# Side-chain replacements in a nanobody directed at a HicB-like antitoxin

The target is a HicB-like antitoxin domain-containing protein from Bacillota.

Target sequence: MKIGYYAIFDYNEYDEKEEAYGISISFPDIPECISCARSEEEGLLMAQEALKLNTLTMQVYELPKMTPLKDINLKDNEKAFFISYNTEDIDLSEFTFYDDEGNVIFLQRK

Starting nanobody, numbered sequentially along the chain: EVQLVESGGGLVQAGGSLRLSCVASGITIEDAFMAWYRQPPGNERDWVATIFRYVTNSADSVKGRFTVSRDNAKNTLYLQMNSLEPEDTATYYCWDARNNIWGQGTLVTVSS

Structure prediction before any mutation:
């Protein structure tokens, strides 16, 4: 299953000569899903990781509707990127999950 | 084993302030993706605020009133809640996304 949403990269604090996390990353459709990066290249990887962390445990009916790029209002110093992953490409052994009672669980294979 | 323990809840009058704490063990919170959620009585668990490194975001209903932060030396996540309203009454939970671990919760009651 492919999961994808637009991420907004905010460069307002970005200085490419600095080794600081100057790029702020947000997802309009998933307000809890945020990240940051020191470069655009790192940001693409970090955005995908944040998306995985926030959506891997969702049921299909819990996934929000994707806002099309044309409906996203970009400010100055912002860029939009489509971030996606395929749930079939995830190595679930890299993640430890717990149920409501504290027992270790693994995500279902898709 | 990862454990998260919330504290700092209690009874407070509307307009008041509280600071919640979430002490983590088994993980280092400095680079952890962590969030606060709340469950009002008889309702589903709602997202409150997220922190990752130095970036944060919060739900529109609490924006400007609640601030998430952390103390890396104490391995502790905080939620500073100001201008509390009766609608903020809930059990507050911290969450570690990578491990999908929740704390046991701390009850906040805001009276009129």
């Amino acid at each position: 299953m492919k999961i994808g949403y637009y991420a907004i990269f905010d460069y307002n604090e970005y200085d490419e000569k600095e080794e600081a996390y100057g790029i702020s990353i947000s997802f309009p459709d998933i307000p809890e899903c945020i990240s940051c990066a020191r470069s655009e290249e790192e940001g693409l990887l970090m955005a995908q990781e944040a998306l995985k962390l926030n959506t891997l445990t969702m049921q299909v009916y819990e996934l929000p509707k994707m806002t099309p790029l044309k409906d996203i209002n970009l400010k100055d110093n912002e860029k939009a990127f489509f971030i996606s992953y395929n749930t079939e490409d995830i190595d679930l052994s890299e993640f430890t999950f717990y149920d409501d009672e504290g027992n270790v669980i693994f995500l279902q294979r898709k | 084993e990862v454990q998260l323990v919330e504290s700092g809840g209690g009874l407070v009058q509307a307009g008041g302030s509280l600071r919640l704490s979430c002490v983590a063990s088994g993980i280092t919170i400095e680079d952890a993706f962590m969030a606060w959620y709340r469950q009002p009585p008889g309702n589903e668990r709602d997202w409150v605020a997220t922190i990752f490194r130095y970036v944060t975001n919060s739900a529109d209903s609490v924006k400007g009133r609640f601030t998430v932060s952390r103390d890396n030396a104490k391995n502790t996540l905080y939620l500073q809640m100001n201008s509390l309203e009766p609608e903020d009454t809930a059990t507050y939970y911290c969450w570690d996304a990578r491990n999908n671990i929740w704390g046991q919760g701390t009850l906040v009651t805001v009276s009129s």

All structures and binding effects described here come from computation rather than experiment.

## Design 1: Thr50Phe, Arg53Trp and Tyr54Thr

Three replacements alter CDR2 of the starting nanobody, the initial template. Thr50 hydrogen-bonds to the backbone of target Glu32 and rests against Ile34. Binder Arg53 and Tyr54 both contact target Tyr21 and Cys36, with Tyr54 also bonding to the Tyr21 backbone.

The design ranks far worse than the template and yields no reliable binding geometry. Lost backbone hydrogen bonds or crowding by the new rings could be responsible, but the replacements cannot be judged separately.

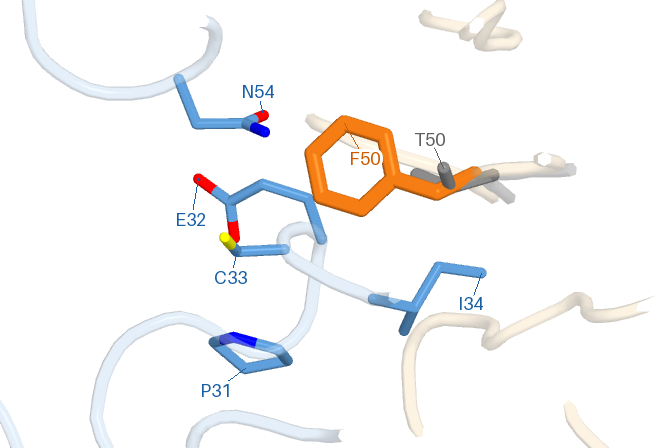
Thr50Phe is overlaid on the template's pose, with the old side chain gray, the new one orange, and target Pro31, Glu32, Cys33, Ile34 and Asn54 blue. Each close-up shows one of several predicted models, with close polar atoms joined by dashes; the description keeps to bonds found in a majority of the models.

## Design 2: Asn57Leu and Ile101Leu

Leucine replaces both Asn57 in CDR2, which hydrogen-bonds to the backbone of target Pro31, and Ile101 in CDR3, which lies against target Tyr98.

The pair is predicted to diminish binding greatly, and the nanobody's placement becomes uncertain. Leucine resembles asparagine in size but lacks its hydrogen-bonding amide, making position 57 the likelier cause.

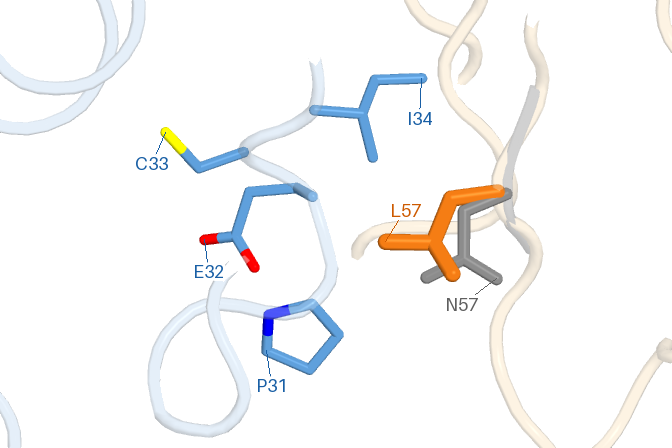
Asn57Leu is superimposed on the template beside target Pro31, Glu32, Cys33 and Ile34.

## Design 3: Phe33Leu, Tyr54Leu and Arg98Glu

Phe33 in CDR1 spans the target's strand residue Ile34 and helix residues Leu53 and Asn54. Binder Tyr54 engages target Tyr21 and Cys36, while Arg98 in CDR3 forms a salt bridge with target Glu49 and touches Leu53.

This combination scores far below the template, with no dependable model of the complex. Glu98 would plausibly be repelled by target Glu49, although the removal of two aromatic rings may also contribute.

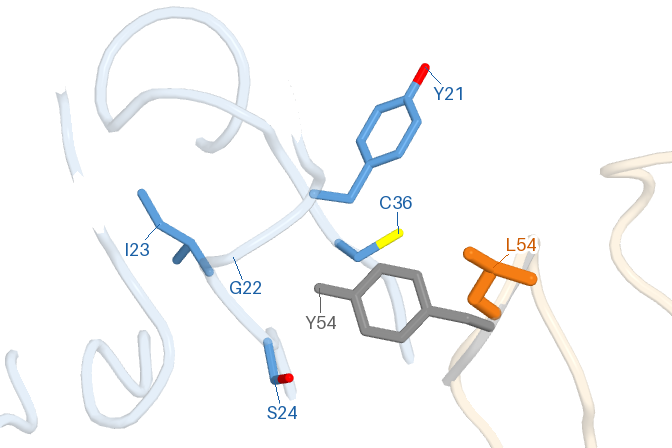
Tyr54Leu is overlaid on the template near target Tyr21, Ser24 and Cys36.

## Design 4: Ile29Val, Ala32Ser and Phe33Tyr

These replacements all fall in CDR1. Ile29 and Ala32 have no consistent contact with the target, whereas Phe33 meets its Ile34, Leu53 and Asn54.

The design ranks better and becomes the template. Tyr33 retains the packing against target Leu53 and Asn54 and adds hydrogen bonds to Asn54 and the backbones of Glu32 and Ile34. Binder Val29 and Ser32 still make no steady contact. The new hydroxyl probably helps by satisfying polar groups beside a hydrophobic patch, though this design does not isolate it.

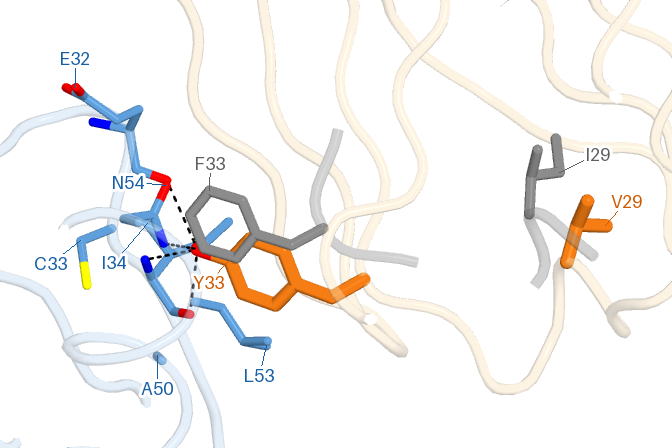
Phe33Tyr and Ile29Val are shown with target Glu32, Ile34, Leu53 and Asn54.

## Design 5: Tyr33Leu, Arg53Leu and Asn57Gly

Each original residue hydrogen-bonds to the target: Tyr33 to Glu32, Ile34 and Asn54, Arg53 to the Cys36 backbone in this template, and Asn57 to the Pro31 backbone.

Predicted binding diminishes sharply. Leu53 still lies against target Tyr21 and Cys36, but Leu33 and Gly57 scarcely reach the target. A new contact between binder Asn100 and target Thr57 apparently cannot offset the lost bonds and packing.

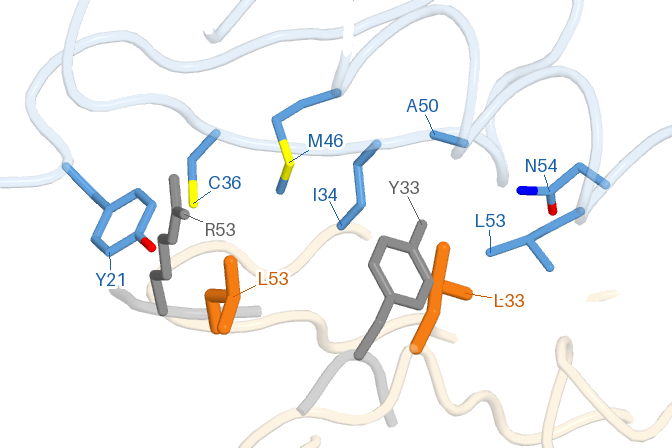
Tyr33Leu and Arg53Leu appear with target Tyr21, Ile34, Cys36, Leu53 and Asn54.

## Design 6: Phe52Tyr, Arg53Ala and Trp95Arg

In CDR2, Phe52 contacts target Ser35 and Met46, and Arg53 engages target Tyr21 and Cys36. Trp95 in CDR3 only grazes target Leu53 and Asn54.

The result ranks far worse. Tyr52 touches target Cys36 and Met46, Ala53 is left almost without a partner, and Arg95 remains peripheral. Shortening Arg53 is the most visible loss, but the added hydroxyl or the new charge could also be costly.

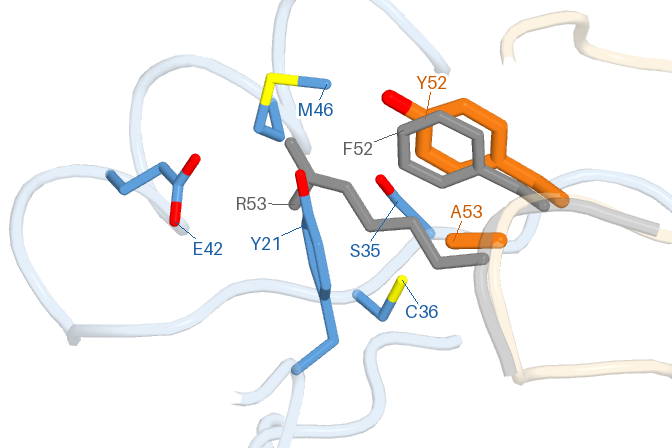
Phe52Tyr and Arg53Ala are drawn with target Tyr21, Ser35, Cys36, Glu42 and Met46.

## Design 7: Thr50Gly

Glycine removes the CDR2 side chain at position 50, where threonine bonds to the backbone of target Glu32 and leans on Ile34.

On its own, this replacement scores far below the template and leaves the binding mode unresolved. Threonine probably suits the site because it offers both a hydroxyl and a methyl group in a small volume. Glycine may also loosen the binder's backbone.

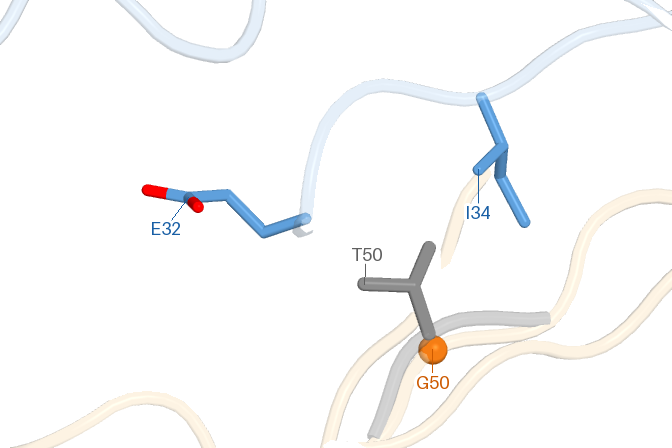
Thr50Gly is superimposed on the template next to target Glu32 and Ile34.

## Design 8: Tyr33Asp and Arg98Tyr

Both positions face the target helix, where binder Tyr33 contacts Leu53 and Asn54 and binder Arg98 pairs with Glu49.

Together the replacements are predicted to diminish binding severely, and no trustworthy pose emerges. Aspartate is probably too short to reproduce the bonds of Tyr33 and brings charge to a partly hydrophobic surface, while neutral Tyr98 cannot form a salt bridge.

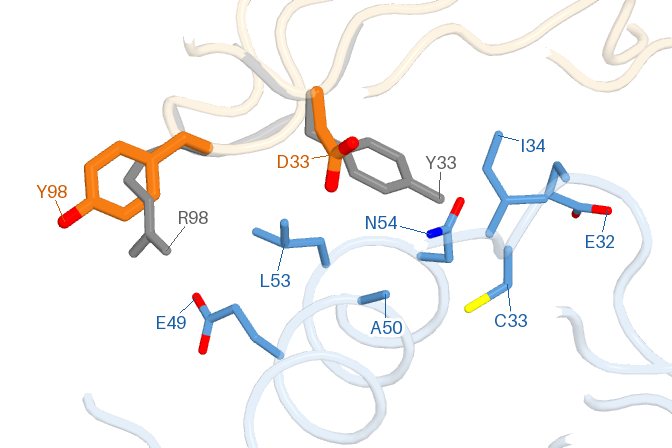
Tyr33Asp and Arg98Tyr are overlaid on the template with target Ile34, Glu49, Leu53 and Asn54.

## Design 9: Tyr33Thr, Asn57Tyr and Ala97Ser

Binder Tyr33 links the target's strand and helix, Asn57 contacts target Pro31 and Ile34, and Ala97 in CDR3 sits against target Leu53.

The design ranks far worse and cannot be placed reliably. Threonine may lack the reach needed at 33, tyrosine may be too bulky at 57, and serine may be a poor partner for leucine, but their shares are unknown.

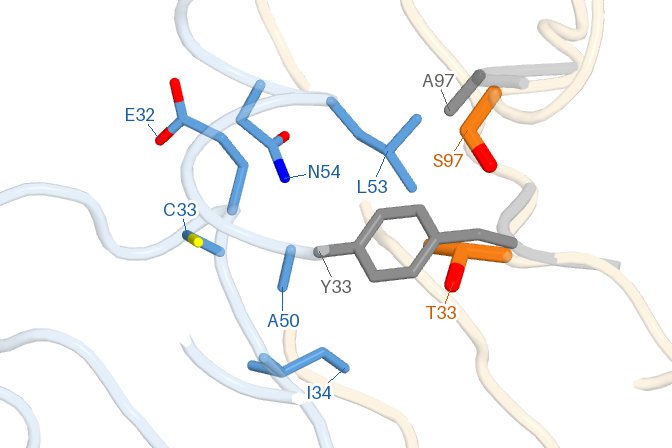
Tyr33Thr and Ala97Ser are laid over the template near target Ile34, Ala50, Leu53 and Asn54.

## Design 10: Phe52Ser

A small polar residue replaces the CDR2 ring that touches target Ser35 and Met46.

The variant scores far below the template. Ser52 contacts target Ile34 instead, and binder Tyr54 loses both its bond to target Tyr21 and its packing with Cys36. Binder Arg53 gains a bond to Tyr21, but the loss of nonpolar surface and the disturbance of the loop seem to outweigh it.

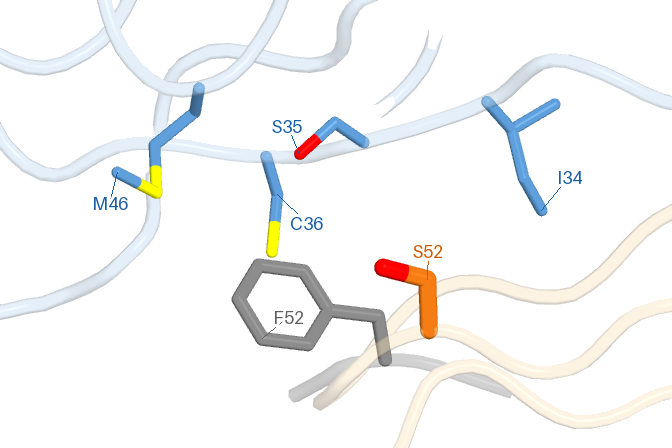
Phe52Ser is shown among target Ile34, Ser35, Cys36 and Met46.

## Design 11: Phe52Val

The same phenylalanine, lying against target Ser35 and Met46, now gives way to a small branched residue.

Valine is predicted to boost binding and is carried into the template. It packs along the target strand at Ile34 and Ser35. Binder Tyr33 gains contact with target Ala50 while giving up its Glu32 bond and Asn54 packing, and binder Arg98 regains target Leu53. The contrast with serine suggests that position 52 needs hydrophobic character but does not need a ring.

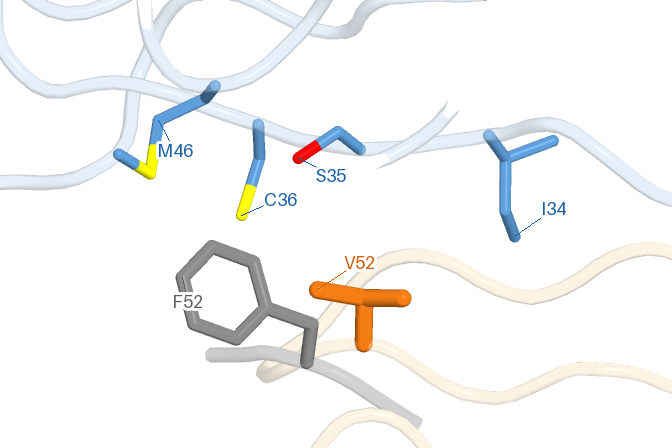
Phe52Val is shown among target Ile34, Ser35, Cys36 and Met46.

## Design 12: Tyr33Phe

This reversion removes only the hydroxyl of binder Tyr33, which now bonds to target Asn54 and the Ile34 backbone and packs against Ile34, Ala50 and Leu53.

It ranks worse than the template. Phe33 lies against the target helix at Ala50, Leu53 and Asn54, but the hydrogen bonds and the Ile34 contact disappear. This isolates the value of the hydroxyl and supports the interpretation of Design 4.

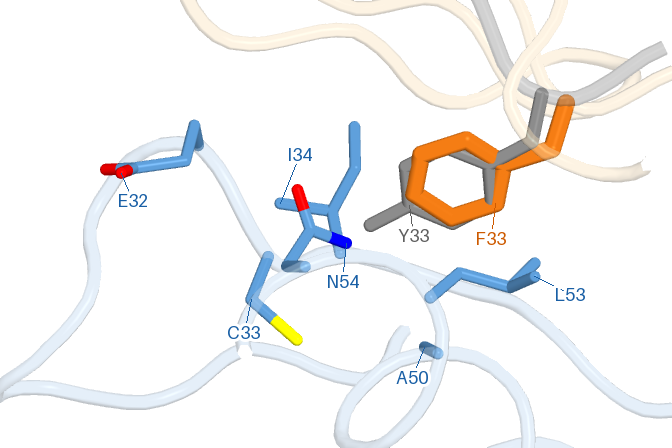
Tyr33Phe appears with target Ile34, Ala50, Leu53 and Asn54.

## Design 13: Asn57Ile

Isoleucine replaces the CDR2 asparagine that bonds to the backbone of target Pro31 and touches Ile34.

Binding is predicted to diminish steeply, and the complex has no well-defined geometry. Leucine, glycine and tyrosine accompany similar declines here, but this replacement acts alone. The amide's bond to the target loop is therefore likely to be an important anchor.

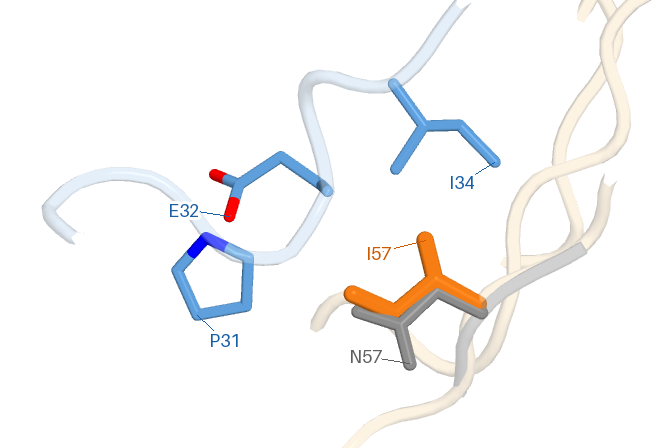
Asn57Ile is overlaid on the template beside target Pro31, Glu32 and Ile34.

## Design 14: Tyr33Gln and Ile101Asp

Glutamine replaces Tyr33, the hydrogen-bond partner of target Ile34 and Asn54, and aspartate replaces Ile101, which rests on target Tyr98.

The design scores below the template. Both new residues make only marginal contact, and binder Arg98 slips off target Leu53. A flexible amide appears to be no substitute for a hydroxyl held on a rigid ring, although Asp101 may share the responsibility.

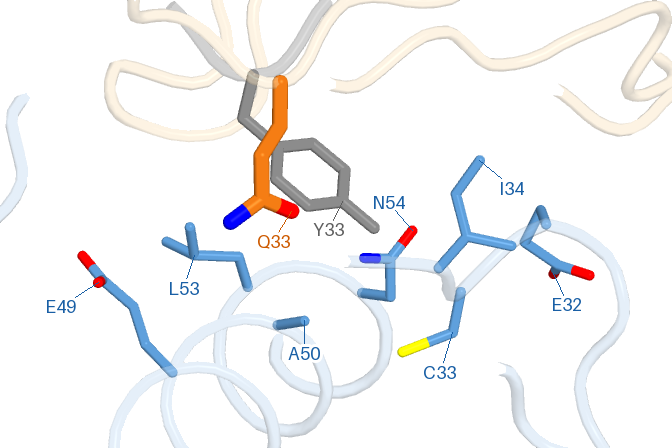
Tyr33Gln is drawn with target Ile34, Ala50, Leu53 and Asn54.

## Design 15: Met34Leu and Tyr54His

The binder's Met34, in CDR1, makes no persistent target contact. In the current template, Tyr54 of CDR2 only brushes target Tyr21.

This pair scores above the template, and both replacements are kept. His54 hydrogen-bonds to the backbone of target Tyr21 and packs against Tyr21 and Cys36, recovering the contacts that tyrosine makes in the starting nanobody. The smaller polar ring may fit the altered loop better, though an indirect contribution from Leu34, still without steady contact, cannot be excluded.

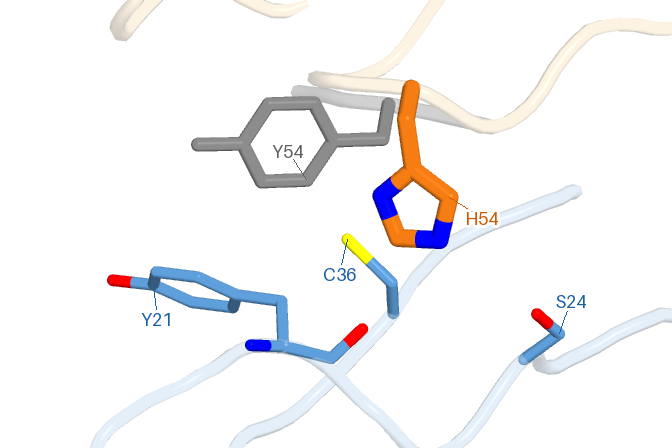
Tyr54His is shown with target Tyr21, Ser24 and Cys36.

## Design 16: Thr56Asp

This replacement puts a negative charge at CDR2 position 56, where threonine makes only glancing contact with target Ile34.

The design ranks about level with the template, which is retained. Asp56 is equally peripheral, probably explaining the tolerance, although binder Val55 loses its contact with Ile34.

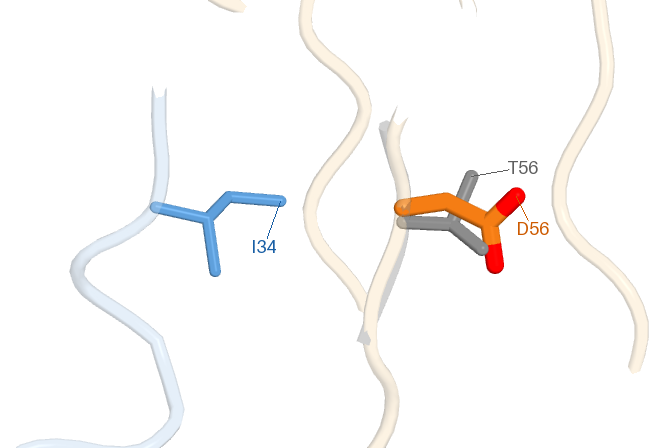
Thr56Asp appears beside target Ile34.

## The final design and the target's preferences

Design 15 is the best overall and ranks far better than the starting nanobody. It carries Ile29Val, Ala32Ser, Phe33Tyr, Met34Leu, Phe52Val and Tyr54His, and its interface is predicted with confidence.

Final sequence: EVQLVESGGGLVQAGGSLRLSCVASGITVEDSYLAWYRQPPGNERDWVATIVRHVTNSADSVKGRFTVSRDNAKNTLYLQMNSLEPEDTATYYCWDARNNIWGQGTLVTVSS

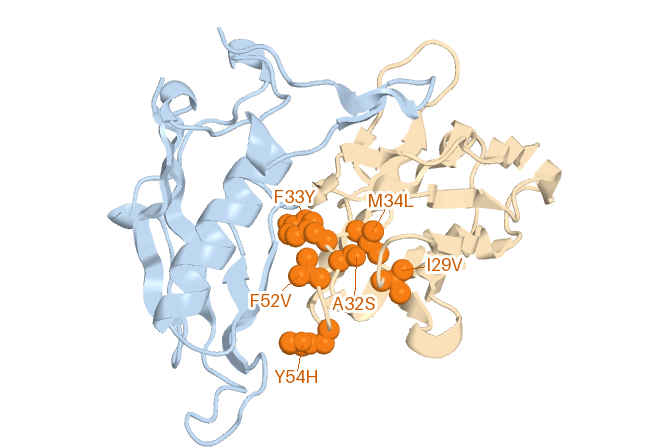
The whole final complex shows the target in pale blue and the binder in pale orange, with side chains that differ from the start as orange spheres.

The predictions favor a binder that hydrogen-bonds to the target's exposed backbone while covering the nonpolar surface beside it. Tyrosine is preferred at position 33, where it bridges target Ile34 and Asn54. Compact polar residues suit positions 50 and 57, with threonine and asparagine bonding to target Glu32 and Pro31, respectively. Position 52 favors a small hydrophobic side chain against the target strand.

Other preferences are less certain because they rest on combined replacements or on contacts alone. They include Arg53 and His54 against target Tyr21 and Cys36, a positive Arg98 opposite target Glu49, and nonpolar packing from binder Trp47, Val55 and Ala97.

The predictions disfavor removing the hydrogen-bonding groups at 33, 50 or 57 and placing serine at 52. Every design with a nonaromatic residue at 33, or without arginine at 53 or 98, also ranks worse, whereas the peripheral position 56 accepts a negative charge with little predicted effect.